Designing a nanobody against a ThiS family protein

The target is a ThiS family protein from Micrococcales. Its site spans a face of strands, the neighbouring loops and the C-terminal tail.

Target sequence: MTEKTTADVRFFAGAAHAFGTSEQRVEFEGTTLGDLLEALRSGAISEAGPDAGEVLGRCSFLVNAVSENDPKARLVASEGGTIRVDVLPPFAGG

Starting nanobody (VHH), 113 residues: DVQLVESGGGLVQPGGSLRLSCAASESTFGDYNYAWYRQGPGEQRELVAVINPGGDAYYADSVKGRFTISRDNAKNMVYLLMSNLRPEDTAVYYCNRLGKGPWGQGTQVTVSS

A model of the two together, with the target as the first chain:
Amino acid sequence: MTEKTTADVRFFAGAAHAFGTSEQRVEFEGTTLGDLLEALRSGAISEAGPDAGEVLGRCSFLVNAVSENDPKARLVASEGGTIRVDVLPPFAGG
Amino acid sequence: DVQLVESGGGLVQPGGSLRLSCAASESTFGDYNYAWYRQGPGEQRELVAVINPGGDAYYADSVKGRFTISRDNAKNMVYLLMSNLRPEDTAVYYCNRLGKGPWGQGTQVTVSS
Repeated sequence: MTEKTTADVRFFAGAAHAFGTSEQRVEFEGTTLGDLLEALRSGAISEAGPDAGEVLGRCSFLVNAVSENDPKARLVASEGGTIRVDVLPPFAGG
Repeated sequence: DVQLVESGGGLVQPGGSLRLSCAASESTFGDYNYAWYRQGPGEQRELVAVINPGGDAYYADSVKGRFTISRDNAKNMVYLLMSNLRPEDTAVYYCNRLGKGPWGQGTQVTVSS
């Protein structure tokens, strides 16, 4: 199966440090948030440090600016035609 | 159940400054993260800055060193001080509970000579 999705991924604060970059366009196999996360854990970001996968496990996410927690959620492009995923580090408060 | 009202936008020359305000009507303001987002012409809404209940903040790279988010928990207010403004900062600015709850109408910032 070779269905591929492209997302514009932004990393903030400690997540950016762990991944070695603050943003990257990522092409990955699959269509869900969980599929993107697996790609990120599997080296989609060449600059990623050794702890990036562990840090990612503690992050939260915005999909097209909206909070999204379900790894089964399908990633759908916004009206602007892109999928944006913001990777937010662990952060106190709700 | 939450009402967020943005204000303080306007027309400013490149290099100028503006201070945006966000008034929240919720009784539990002090418990939440707040963020400023912006949406430029033909663009998706993007996260600009985040502040937690304790006042710790982080920023998108495009605004680091130029923008400062702050909050006043006694007044249920969130602020964005924007300095050294550039034409690419032109957008409608929104405050939000970090991608949760409803969006307000926003406040327009236009940076133009």

Numbering runs sequentially along each chain and follows no antibody scheme. All structures and outcomes here come from computed models of the complex, with nothing measured. Each trial mutates the baseline, the best nanobody so far, and is compared with it.

Trial 1. Problem: How does Y32H+K100N, spanning CDR1 and CDR3, fare against the starting design? Solution: It scores below it. In the baseline, nanobody Tyr32 rests on target Gly94, while Lys100 lies against target Ser67 and hydrogen-bonds to the Gly94 backbone. Neither smaller replacement keeps a steady contact, and nanobody Asn33 loses target Gly93 and Gly94. The hold on the tail seems to loosen, though either mutation could be responsible.

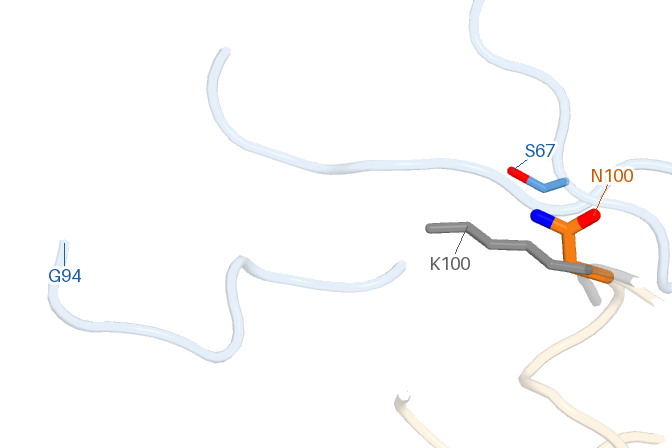
K100N beside target Ser67 and Gly94, with the old side chain gray, the new one orange and target residues blue. Here and below, any dashes link polar atoms that lie close in one sampled model; the description keeps to bonds found in a majority of the models.

Trial 2. Problem: What does K100T do alone? Solution: It is predicted to be very damaging, and no reliable binding mode emerges. Threonine is probably too short to reach both target Ser67 and Gly94 as lysine does. Why it fares worse than the pair containing asparagine is unclear.

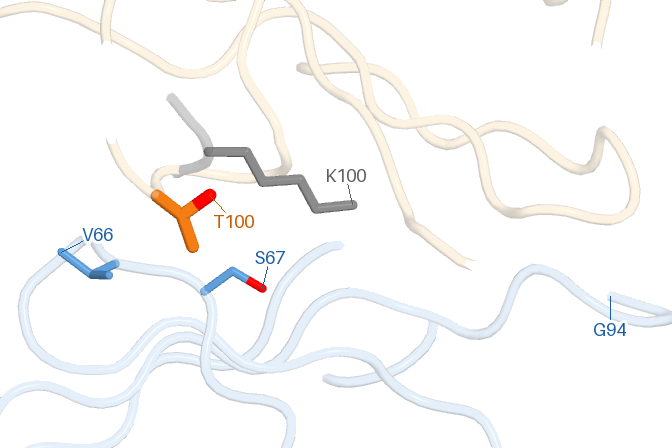
K100T with target Val66, Ser67 and Gly94.

Trial 3. Problem: What follows from N33H+K100R, in CDR1 and CDR3? Solution: The variant scores far below the baseline, with its placement uncertain. Nanobody Asn33 normally fits against target Phe91, Gly93 and Gly94, where a ring could crowd the tail. Arginine keeps the charge of Lys100 but has a broader tip. Their effects cannot be separated.

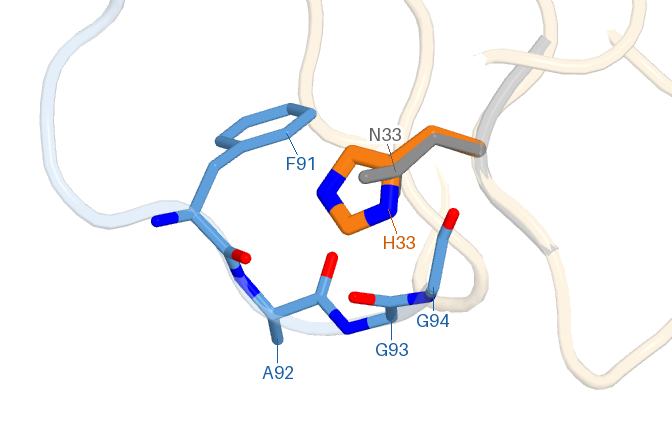
N33H, laid onto the baseline pose, with target Phe91, Ala92, Gly93 and Gly94.

Trial 4. Problem: How do the chemically conservative mutations Y32F+L98M perform? Solution: They give a much poorer predicted binder, without a dependable model of the complex. Nanobody Tyr32, beside target Gly94, loses its hydroxyl, and Leu98 of CDR3, against target Leu88, becomes unbranched and more flexible. Either loss may matter.

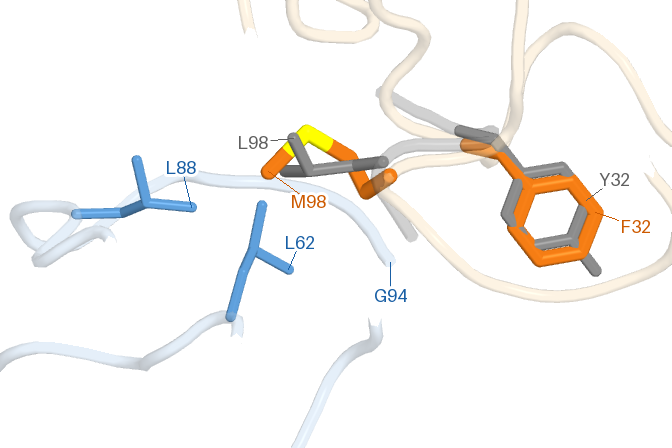
L98M and Y32F with target Leu62, Leu88 and Gly94.

Trial 5. Problem: What is the effect of N52K in CDR2? Solution: The prediction is severe damage, with no settled docking. Nanobody Asn52 lies against target Phe91, and a long, charged lysine plausibly fits badly beside that ring.

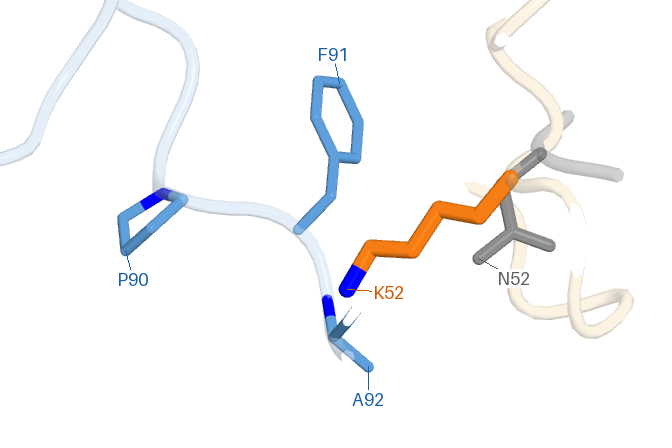
N52K with target Pro90, Phe91 and Ala92.

Trial 6. Problem: How does CDR3 respond to L98P+G99V? Solution: The pair scores far below the baseline and cannot be placed with confidence. Originally, nanobody Leu98 touches target Leu88, and Gly99 makes a backbone-to-backbone hydrogen bond with target Ser67. Proline and valine both restrict the backbone, so the loop may no longer take that shape.

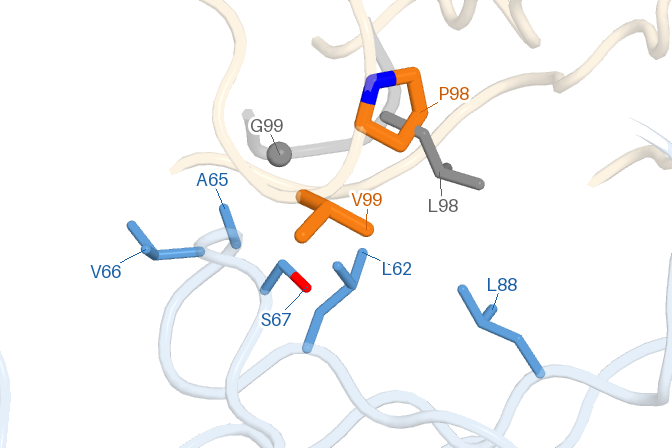
G99V and L98P, laid onto the baseline pose, with target Leu62, Ala65, Val66, Ser67 and Leu88.

Trial 7. Problem: What happens with V50R+Y58R in CDR2? Solution: Predicted binding is much poorer, and no convincing complex forms. Nanobody Val50 contacts target Phe91, while Tyr58 covers target Phe12, Ala13, Pro89 and Phe91. Burying positive charges on this nonpolar patch is probably costly.

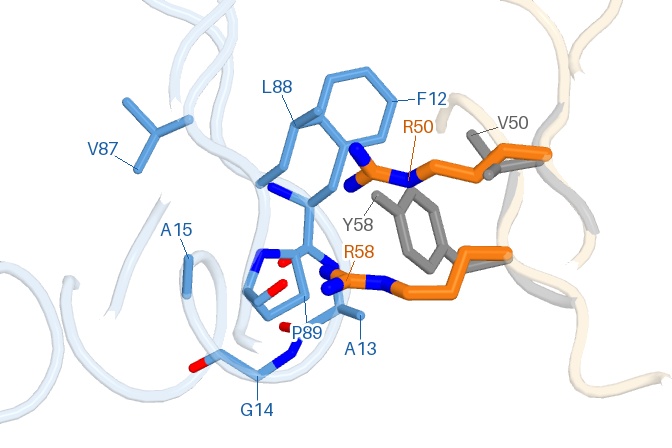
Y58R and V50R, laid onto the baseline pose, with target residues including Phe12, Ala13, Leu88 and Pro89.

Trial 8. Problem: Where does N33A+G99D rank? Solution: It scores far below the baseline, leaving the binding mode unresolved. Alanine trims the nanobody side chain that meets target Phe91, Gly93 and Gly94. Aspartate adds bulk and charge where Gly99 bonds to target Ser67. Either could disrupt the fit.

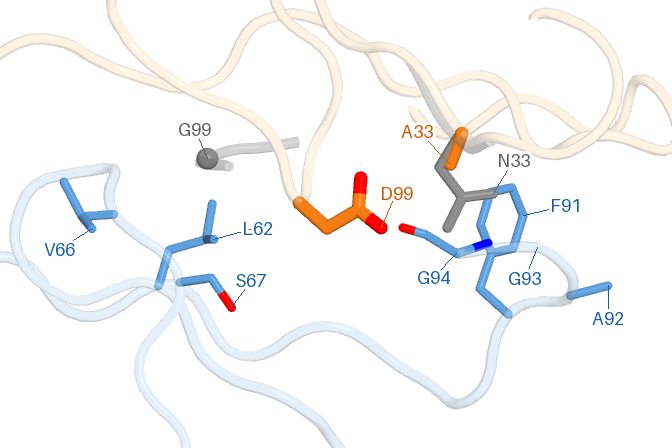
G99D and N33A, laid onto the baseline pose, with target residues including Ser67, Phe91, Gly93 and Gly94.

Trial 9. Problem: What comes of L98I, an exchange of isomers in CDR3? Solution: It is predicted to be highly damaging, and the docking becomes unreliable. Isoleucine is as hydrophobic as leucine but branches nearer the backbone, which suggests that shape matters where the nanobody meets target Leu88.

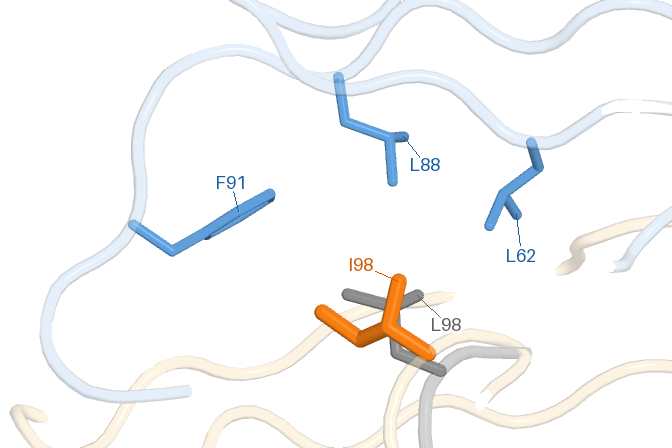
L98I with target Leu62, Leu88 and Phe91.

Trial 10. Problem: How does N52I+Y58F in CDR2 compare? Solution: It is predicted to be advantageous and becomes the baseline. Nanobody Ile52 still meets target Phe91, and Phe58 keeps tyrosine's contacts with target Phe12, Ala13, Pro89 and Phe91. Nanobody Leu98 gains target Phe91 as Val50 loses it, and hydrogen bonds from nanobody Asp31 to target Gly94 and from nanobody Gln44 to the target Thr82 side chain disappear. A less polar surface may suit this patch, but this trial cannot credit either mutation.

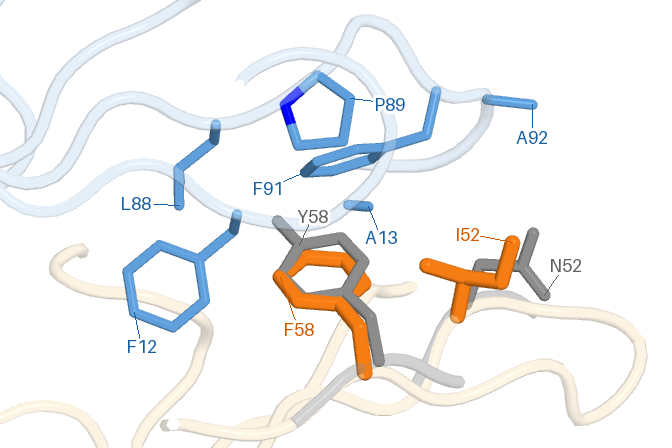
Y58F and N52I with target Phe12, Ala13, Leu88, Pro89, Phe91 and Ala92.

Trial 11. Problem: What does the reversion I52N do, with Phe58 retained? Solution: It yields a better predicted binder and is carried forward. Nanobody Asn52 touches target Phe91 and also hydrogen-bonds to the target Ala92 backbone, which isoleucine's side chain cannot do. The nanobody's Asp31 bond and Val50 contact return, while its Leu98 leaves target Phe91. Only Y58F now separates the baseline from the start, so the net gain belongs to that mutation.

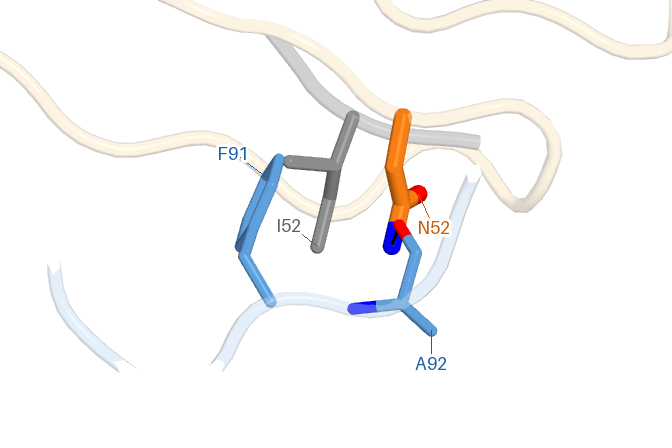
I52N with target Phe91 and Ala92.

Trial 12. Problem: How does D56Q+F58M in CDR2 fare? Solution: It scores below the baseline. Nanobody Asp56 only grazes target Phe91, whereas Gln56 hydrogen-bonds to the target Ala92 backbone. Met58 keeps target Ala13, Leu88, Pro89 and Phe91 but loses Phe12, which nanobody Ala60 now touches. Nanobody Trp103 also leaves target Ala65. Losing the ring may outweigh the new bond.

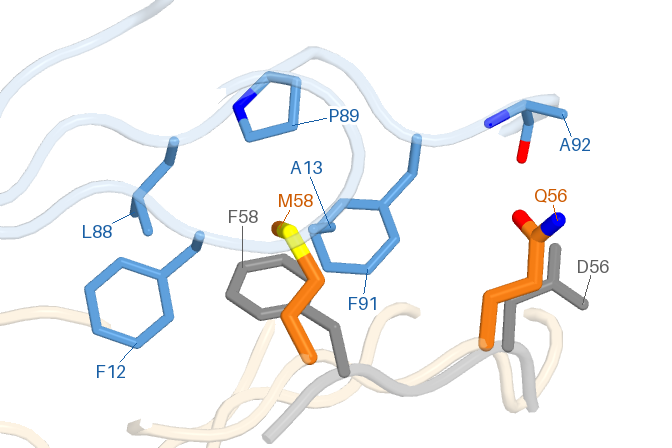
F58M and D56Q with target Phe12, Ala13, Leu88, Pro89, Phe91 and Ala92.

Trial 13. Problem: What does L98P do by itself? Solution: The predicted damage is large, and no trustworthy pose remains. Proline removes the nanobody side chain that reaches target Leu88 and may bend CDR3 away from target Ser67.

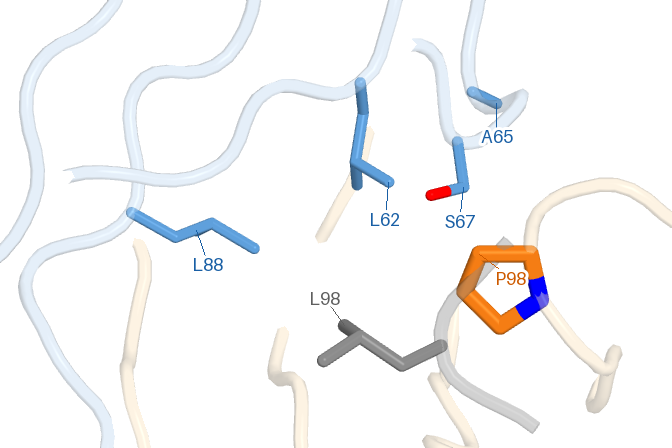
L98P with target Leu62, Ala65, Ser67 and Leu88.

Trial 14. Problem: What results from D31L+D56Q, across CDR1 and CDR2? Solution: This is a poorer predicted binder. Nanobody Asp31 shares a backbone hydrogen bond with target Gly94, but Leu31 merely brushes Gly93 and Gly94. Gln56 makes only glancing contact with target Phe91 and Ala92. Since the lost bond involves main-chain atoms, a shift of the loop is a possible cause.

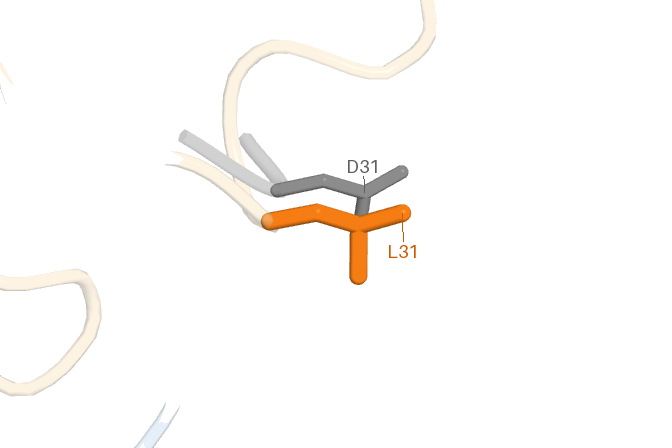
D31L, with no target residue near enough to be drawn.

Trial 15. Problem: How does F58L+L98I perform? Solution: It scores far below the baseline. Nanobody Leu58 keeps target Phe12, Pro89 and Phe91 but loses Ala13 and Leu88, and Ile98 trades target Leu88 for Leu62. Nanobody Tyr37 and Lys100 also lose target Leu62 and Ser67, respectively. Uncovering Leu88 from both sides may be costly, although L98I was already very damaging alone in trial 9.

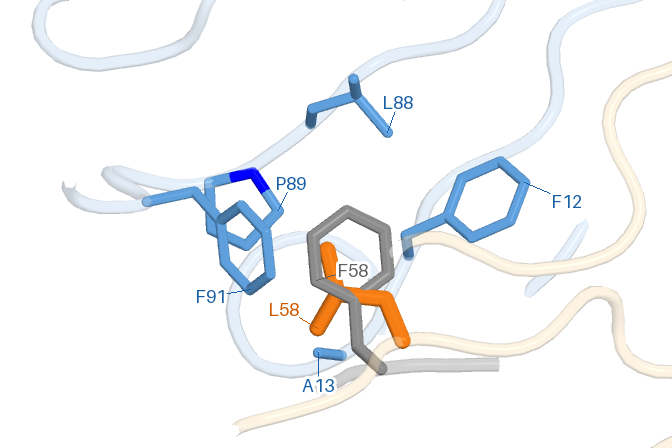
F58L with target Phe12, Ala13, Leu88, Pro89 and Phe91.

Trial 16. Problem: What is the effect of adding a methyl group to CDR3 with G99A? Solution: It is predicted to be severely damaging, with no credible docking. The nanobody's backbone bond to target Ser67 may need a conformation or a closeness that only glycine allows, consistent with the variants carrying valine and aspartate here.

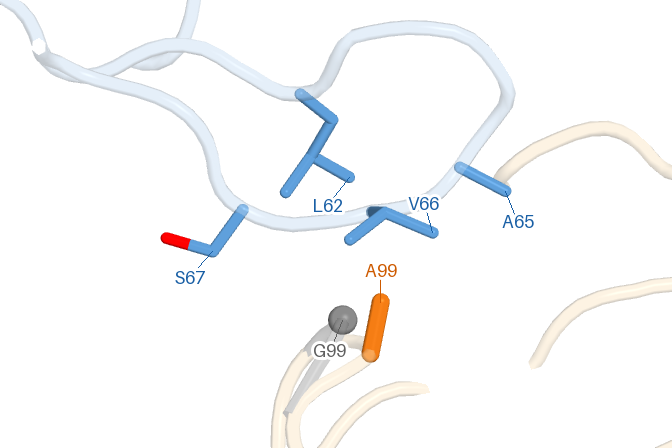
G99A with target Leu62, Ala65, Val66 and Ser67.

Trial 17. Problem: Where does N33D+D56Q stand? Solution: It scores below the baseline. Nanobody Asn33 lies against target Phe91 and Gly93 and shares a backbone bond with Gly94, whereas Asp33 only skims Phe91. Gln56 settles against target Phe91, but nanobody Asp31, Tyr32 and Pro53 lose their hold on the tail. Repulsion between Asp33 and the target's terminal carboxylate is plausible, though D56Q is never tested alone.

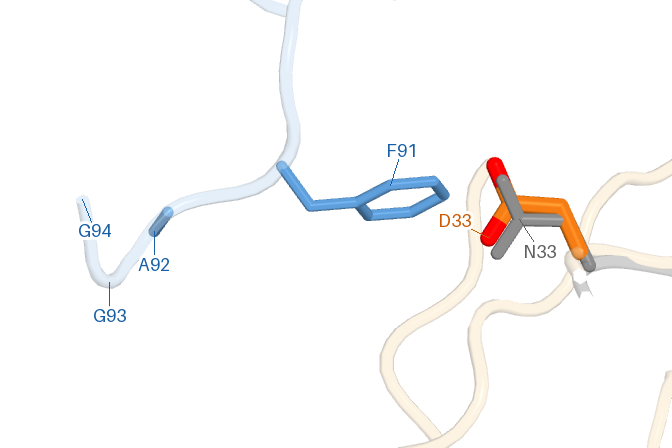
N33D with target Phe91, Ala92, Gly93 and Gly94.

Trial 18. Problem: What does F58H do in CDR2? Solution: It makes a much poorer predicted binder. Nanobody His58 keeps target Ala13, Pro89 and Phe91 but loses Phe12 and Leu88, while nanobody Leu98 picks up target Leu62. The smaller, more polar ring apparently covers this patch less well.

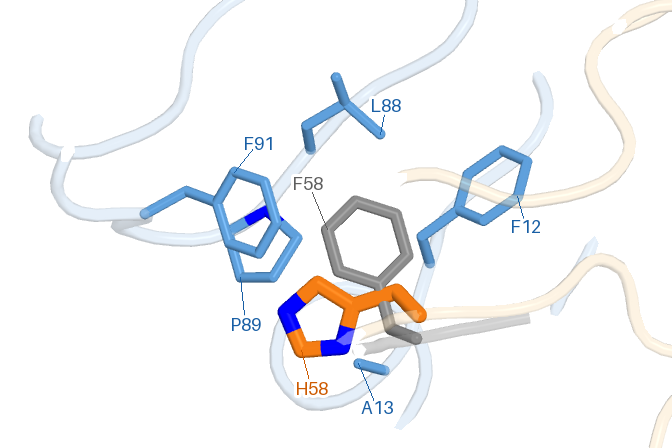
F58H with target Phe12, Ala13, Leu88, Pro89 and Phe91.

The best design is the baseline from trial 11, which differs from the start only by Y58F. It scores far above the start, and its interface is predicted with confidence.

Final sequence: DVQLVESGGGLVQPGGSLRLSCAASESTFGDYNYAWYRQGPGEQRELVAVINPGGDAFYADSVKGRFTISRDNAKNMVYLLMSNLRPEDTAVYYCNRLGKGPWGQGTQVTVSS

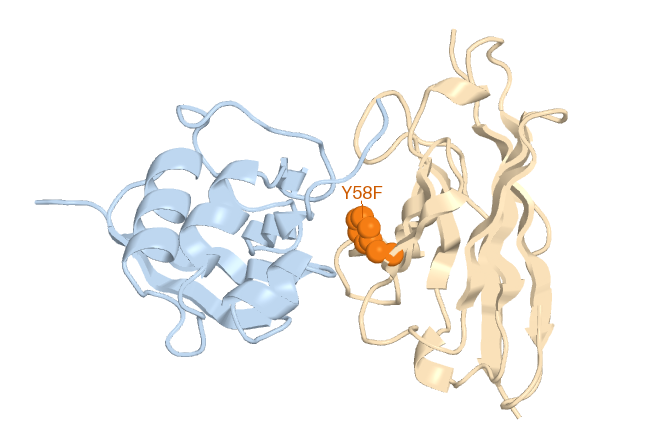
The final complex, with the target pale blue, the nanobody pale orange and the Y58F side chain as orange spheres.

The predictions favor a nonpolar aromatic ring at nanobody position 58, covering target Phe12, Ala13, Leu88, Pro89 and Phe91. Along the target's tail, they favor neutral Asn33 and Asn52, supported by Asp31 and Tyr32. In CDR3 they favor Leu98 against target Leu88, Gly99 bonded to the target Ser67 backbone, and long Lys100 beside it.

The nanobody framework also contributes in the model, though it was not varied. Its Tyr37, Arg45, Leu47 and Trp103 provide packing, Glu46 forms a salt bridge with target Arg10, Gln44 bonds to target Ser78 and Thr82, and Asp61 bonds to target Ser22.

The predictions argue against new charges near target Phe91, a smaller or more polar side chain at nanobody position 58, and even modest changes at nanobody positions 98 to 100.